Mutating a minibinder against a Xenorhabdus DUF4440 protein

The target is a DUF4440 domain-containing protein from Xenorhabdus.

Target sequence: MVQESVAIFALLKNLEVSLHGKKRNNADWLNMVLHDDFLEISKSGYVYTKKDVFDVLTTEIKTNFQIFSKEFSMTFFDGNIALLTYQSYEIDRTGNPFNQALRSSIWQLSLTDQWQLRFHQGTLMPV

Starting binder: DEFSEEDREVLRLLLDLREALERTGDLDEFEDQLIDVYKKYPPHISEKVVNRLRREGYSGEGHRFIFSVQARYNQ

Predicted starting complex, target first:
Amino acid sequence: MVQESVAIFALLKNLEVSLHGKKRNNADWLNMVLHDDFLEISKSGYVYTKKDVFDVLTTEIKTNFQIFSKEFSMTFFDGNIALLTYQSYEIDRTGNPFNQALRSSIWQLSLTDQWQLRFHQGTLMPV
Amino acid sequence: DEFSEEDREVLRLLLDLREALERTGDLDEFEDQLIDVYKKYPPHISEKVVNRLRREGYSGEGHRFIFSVQARYNQ
């Protein structure tokens, strides 16, 4: 196992989890983390651009809602591209998991050595 | 583009919940009830309804909360 790959995995996992938390509401951070050509496909099949996601997240009202993630895996391509896969879920007020999804993210290393999210897609898991 | 019967049902439920929030002020109960609506219907329905409301310029606090919960649910 390449130790650089292990460090990149930890970094990208951290960035992905940060998009699930409070940092996603920060405009400067979002502009840095999202590639200008970022594209997202929602769990229900709608397509969103960086502008769409930026507008939604920077005007989002904070709630008690939390998203959890587990079972991360990474495939590294040619030094500059990584595929990150994982499972996400939420916990309702009674402690029961719901809204389970499989997720794919493509991260791309910029010319200034910044990892940026280039693509994200979620797919609802069968019940 | 056109709202199906299911789309209109979800729209009605969301607007009824917003009105109830204005009466009670119970934000936690409102969030829980929104999640129940989003769980009950196929997720593309609520996403379609919310996207229409957002495009039509609905921007009050209750609407933004509906949008925020739906976005987190469907992200």

All structures and outcomes here are computed rather than measured, with each verdict on binding predicted from a score for the modelled interface.

The first binder mutant, D28E/I35Y, is about level with the start by the score. In helix 2, Y35 keeps the isoleucine's contacts with target F65 and F98 and adds a hydrogen bond to target E90, while E28 loses the aspartate's bond to target N64. Gain and loss may cancel. The start remains the running best.

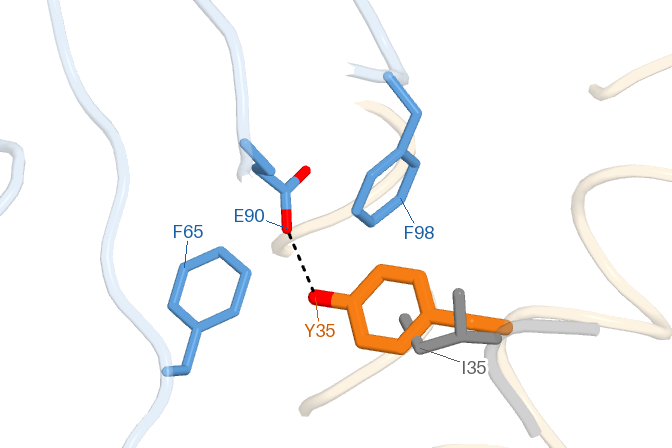
I35Y beside target F65, E90 and F98, with the old side chain gray, the new one orange and target residues blue. Each close-up shows one of several predicted models, with close polar atoms joined by dashes; some don't hold up in repeat predictions, and the text doesn't count them.

With I35L/Y73L, the modelled interface improves greatly. L35 withdraws from target F65 and F98, and L73, in helix 4, now rests against both, where the tyrosine lay against target F98 and N99. Its backbone bonds to target K43 and N99 persist. Leucine plausibly fits this aromatic patch well, though neither mutation can be credited alone. Both enter the running best.

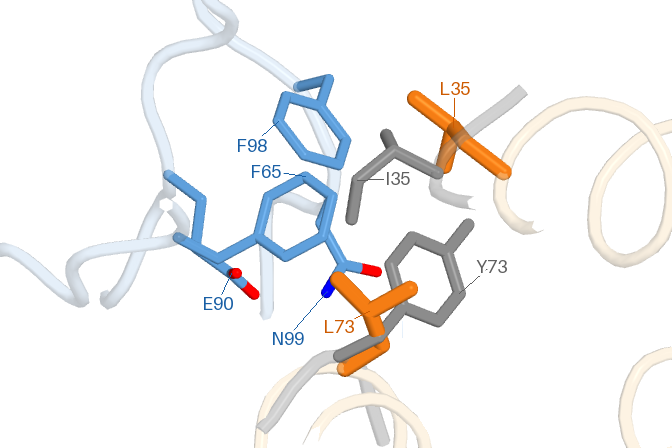
Y73L and I35L with target F65, E90, F98 and N99.

P42D is far inferior by the score. The loop proline makes no lasting contact with the target, yet the mutant cannot be placed reliably. Proline's rigidity may help position the binder's helix 3, which follows it.

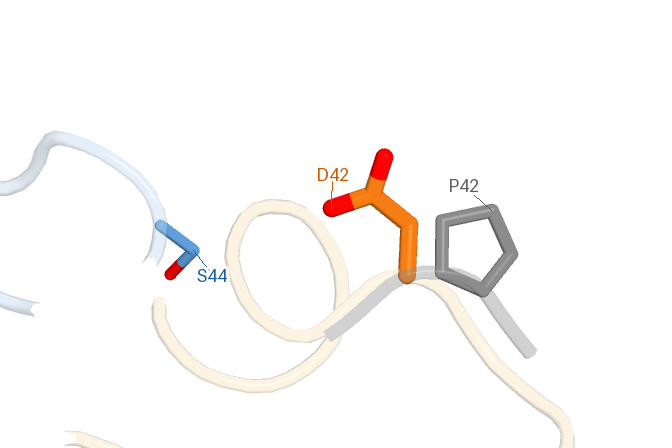
P42D near target S44, overlaid on the earlier pose.

The modelled interface deteriorates sharply with V69I/L73M. Both positions keep their partners, including target F65, but binder E31, N51 and R64 lose contacts with target T63, Y48 and T59, respectively. The altered side chains may nudge the binder out of register.

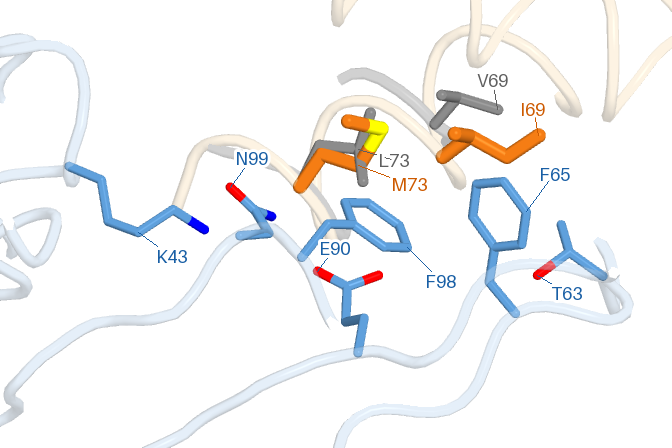
L73M and V69I among target K43, T63, F65, E90, F98 and N99.

E47K/F65A is also far inferior by the score, and its placement is uncertain. In the running best, binder E47 hydrogen-bonds to target S42, S44 and Y48, while binder F65 lies against target I61. Lysine cannot accept hydrogen bonds as a carboxylate does, and alanine removes a broad nonpolar surface, so either could be responsible.

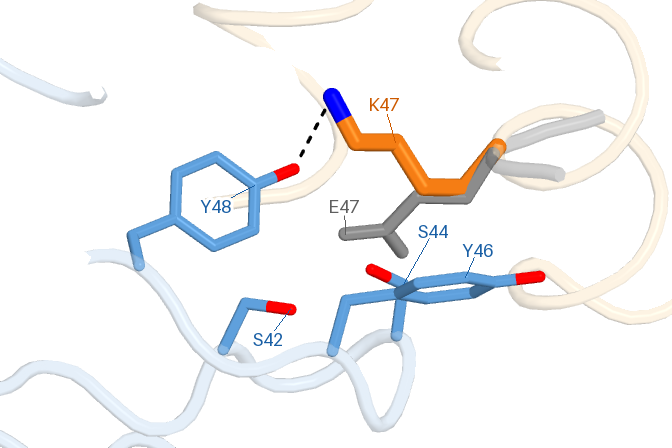
E47K with target S42, S44, Y46 and Y48.

With L35V/L73Y, the modelled interface deteriorates. V35 reaches target F65, but the restored tyrosine leaves that ring and returns to target F98 and N99. Covering target F65 from position 35 may be no substitute for covering it from position 73.

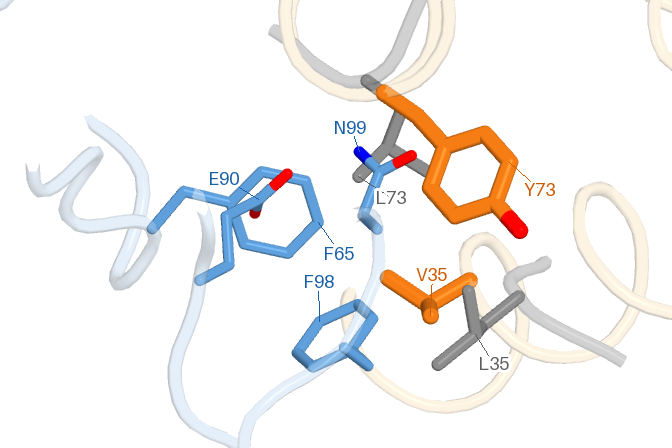
L73Y and L35V beside target F65, E90, F98 and N99.

H63A/N74L is superior by the score and becomes the running best. Position 63 has no stable target partner before or after. L74 only grazes target S42 and K43, where the asparagine made a backbone bond to K43. Elsewhere, target S44 trades a bond with binder E47 for one with the backbone of binder H44. These contacts do not clearly explain the gain.

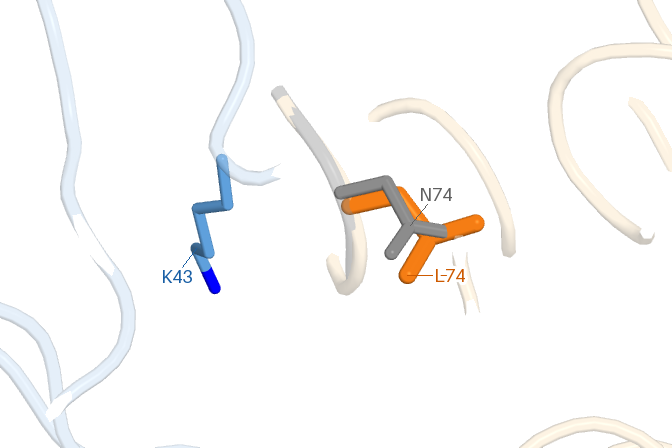
N74L next to target K43.

E61W/R64D makes the modelled interface deteriorate severely, leaving no dependable pose. Before mutation, binder E61 only brushes target I61, whereas R64 leans on it and hydrogen-bonds to the backbone of target T59. Aspartate lacks arginine's reach and donor groups, although the bulky tryptophan may also interfere.

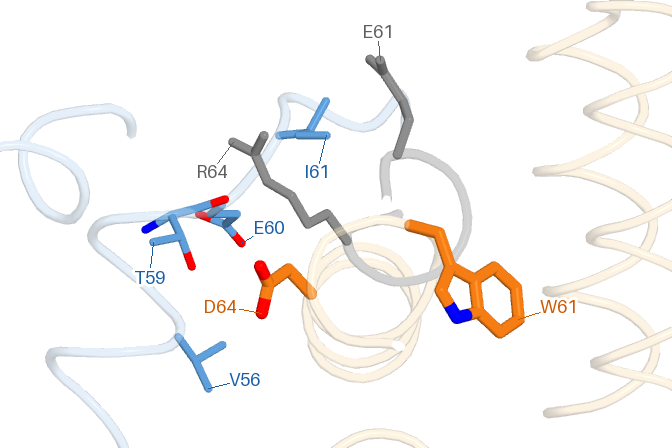
R64D and E61W overlaid on the earlier pose, with target V56, T59, E60 and I61.

R18E is inferior by the score. Neither residue at this helix 1 position engages the target, and target S44 merely switches back from binder H44 to E47. Charge reversal might affect the binder's own stability, but the contacts offer no clear cause.

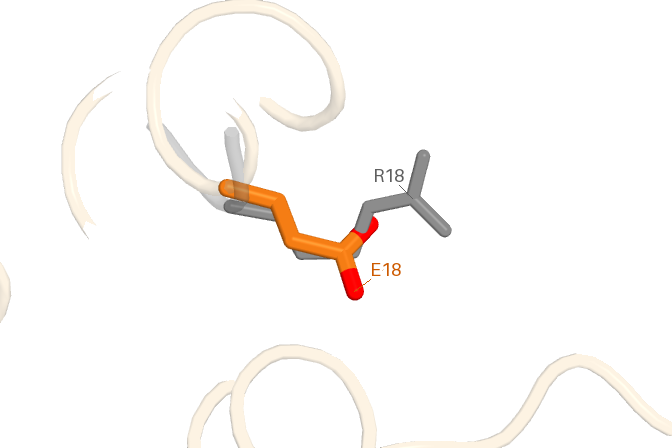
R18E, with no target residue close enough to draw.

With F30M, the modelled interface improves, and the mutation joins the running best. This helix 2 position holds no target contact in either form. Binder L27 now meets target I61, and binder E47 and Q70 gain bonds to target S44 and Y48, respectively, while binder E31 lets go of target N64. Flexible methionine may allow the helices to settle differently against the target.

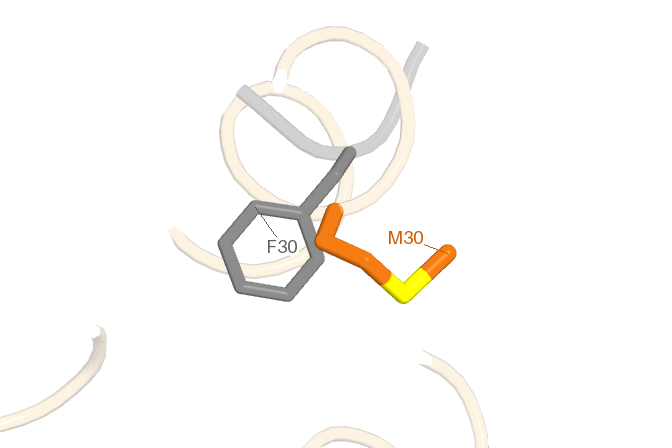
F30M, with no target residue within drawing range.

L73S is far inferior by the score. Leucine's backbone bonds to target K43 and N99 give way to a faint touch on K43, and binder L27, N51 and R64 lose contacts too. Serine has the same backbone groups, which suggests that the larger nonpolar side chain holds them in place.

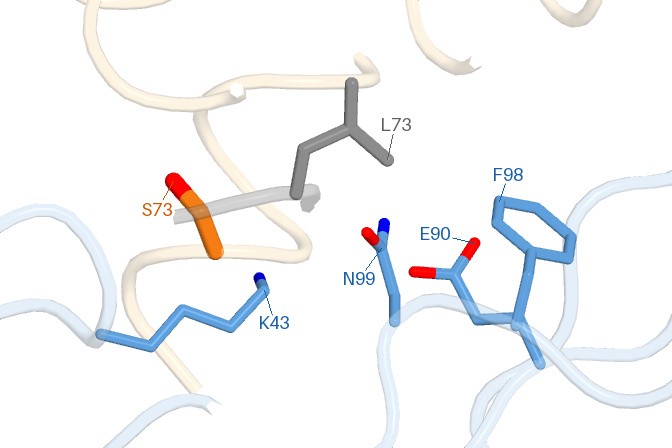
L73S with target K43, E90, F98 and N99.

R64E causes a large deterioration in the modelled interface, and no trustworthy pose emerges. This time the loss of arginine is isolated. Glutamate cannot donate a hydrogen bond to the backbone of target T59, and it may be repelled by nearby target E60, as aspartate may have been.

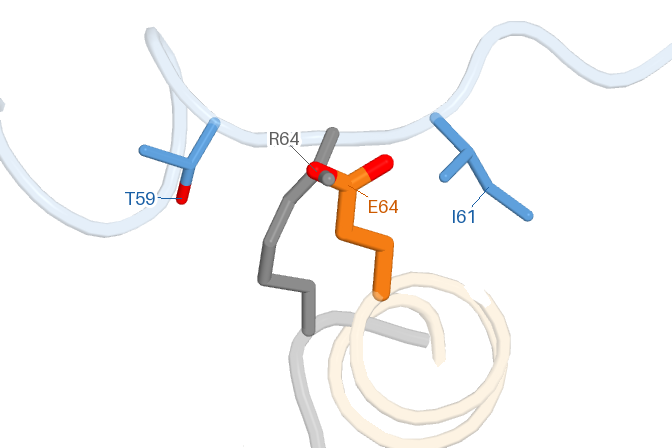
R64E beside target T59 and I61.

By the score, E31D/S68E is far inferior, again without a reliable placement. In the running best, binder E31 bonds to target T63, while S68 sits against target E60 and bonds to the backbone of target I61. Aspartate may fall short of its partner, and glutamate may bring crowding and like charge to a site suited to serine.

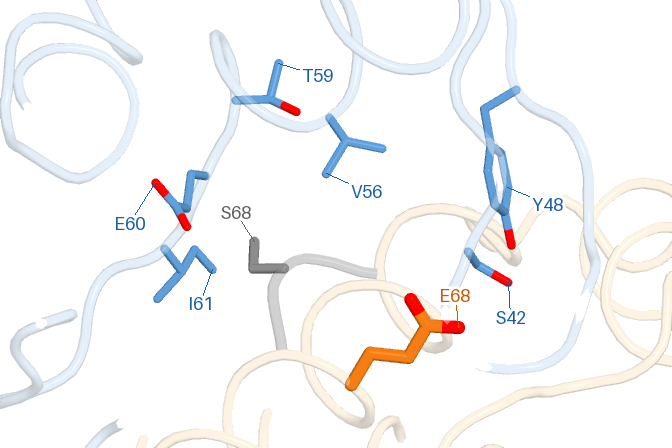
S68E overlaid on the earlier pose, with target S42, Y48, V56, T59, E60 and I61.

The modelled interface deteriorates greatly with L73N. Asparagine loses the backbone bonds to target K43 and N99 and only skims the surface around K43. New contacts from helix 2 do not compensate. Since asparagine is close to leucine in size, nonpolar character probably matters here as well as bulk.

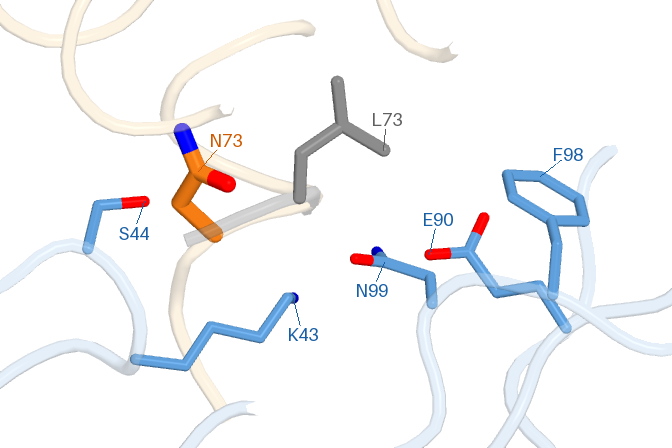
L73N among target K43, S44, E90, F98 and N99.

N51L/L74Y is inferior by the score. In helix 3, L51 lies against target Y46 and Y48 but cannot keep asparagine's hydrogen bond to Y48. Y74 retains a backbone bond to target K43 while its side chain shifts to target L124. Binder Q70 and Q75 also lose bonds to target Y48 and E40, so the new nonpolar contacts seem not to repay the polar losses.

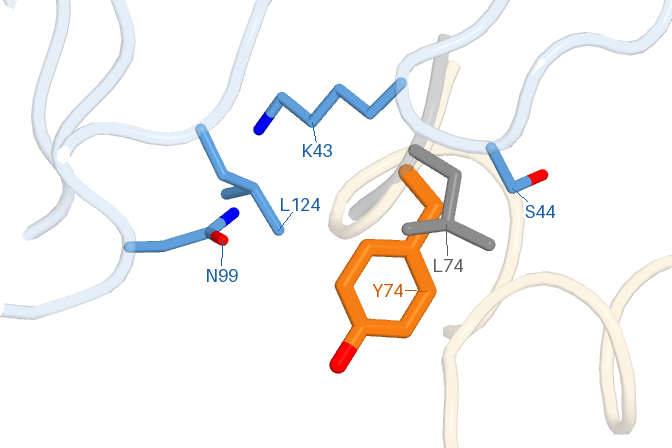
L74Y with target K43, S44, N99 and L124.

With E47D/E61F, the modelled interface deteriorates markedly. D47 still bonds to target S42 and S44 but no longer reaches target Y48, and binder H44 loses its backbone bond to target Y46. F61 contacts target I61, as the glutamate did. The shorter acid looks the likelier cause, though it is not tested alone.

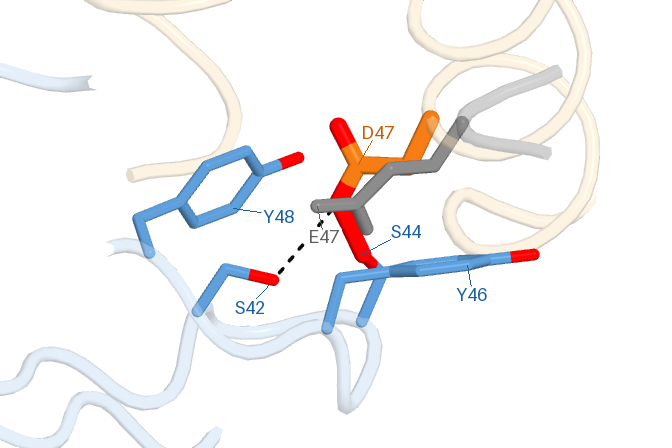
E47D beside target S42, S44, Y46 and Y48.

R64K/L73Y proves inferior by the score. Lysine keeps the positive charge and touches target T59 and I61, but lacks arginine's bond to the T59 backbone. Y73 adds contact with target F98 and N99, while binder Q70 and R72 lose bonds to target Y48 and T63. Either mutation could contribute.

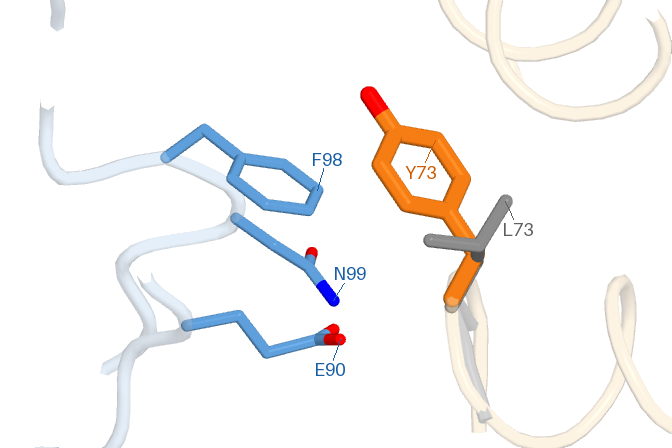
L73Y with target E90, F98 and N99.

R54N/E61V is far inferior by the score and cannot be positioned with confidence. Beforehand, binder R54 makes only glancing contact with target D52 and V56, and E61 rests on target I61. Losing a positive charge near the aspartate could matter, as could valine's poor fit to a helix, but the contacts do not settle it.

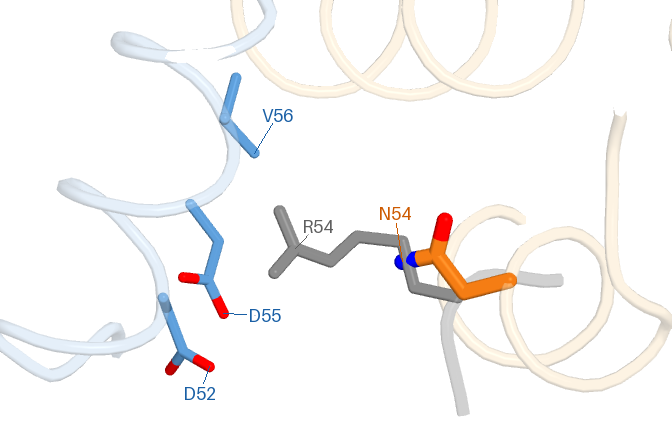
R54N overlaid on the earlier pose, near target D52, D55 and V56.

The best design overall carries F30M/I35L/H63A/Y73L/N74L. It is far superior to the start by the score, and its interface is predicted with confidence.

Final binder: DEFSEEDREVLRLLLDLREALERTGDLDEMEDQLLDVYKKYPPHISEKVVNRLRREGYSGEGARFIFSVQARLLQ

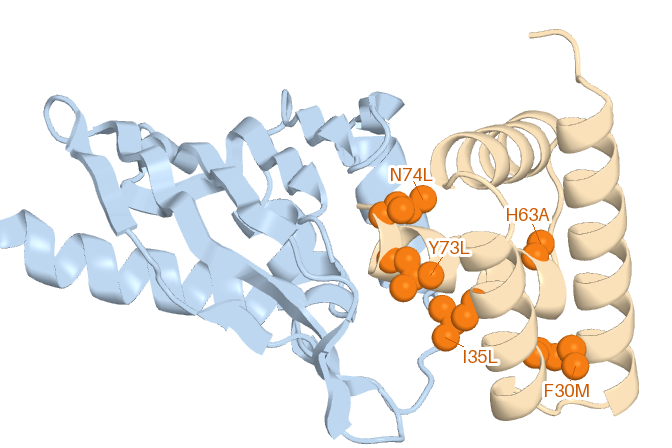
The final complex, with the target pale blue, the binder pale orange and side chains that differ from the start as orange spheres.

The predictions favor a binder whose helix 4 carries much of the interface. Arginine at 64 and a small serine at 68 bond to the target backbone at T59 and I61, while binder L27, E61 and F65 gather around target I61. Binder R72 pairs with target E90. Leucines at 73 and 74 accompany backbone bonds to target K43, with 73 also bonding to target N99. Serine and asparagine at 73 are each strongly disfavored, while the evidence against methionine and tyrosine comes only from paired mutations.

On helix 3, the predictions favor a full-length glutamate at 47 for target S42, S44 and Y48, with a hydrogen-bonding asparagine at 51. On helix 2, the acids E31 and D32 meet target T63 and R93. Away from direct contact, M30, P42 and R18 are each preferred to the alternative tried. For predicted binding, avoid an acid at 64 and those polar residues at 73, and be wary of shortening or reversing the charge of E47 or enlarging S68.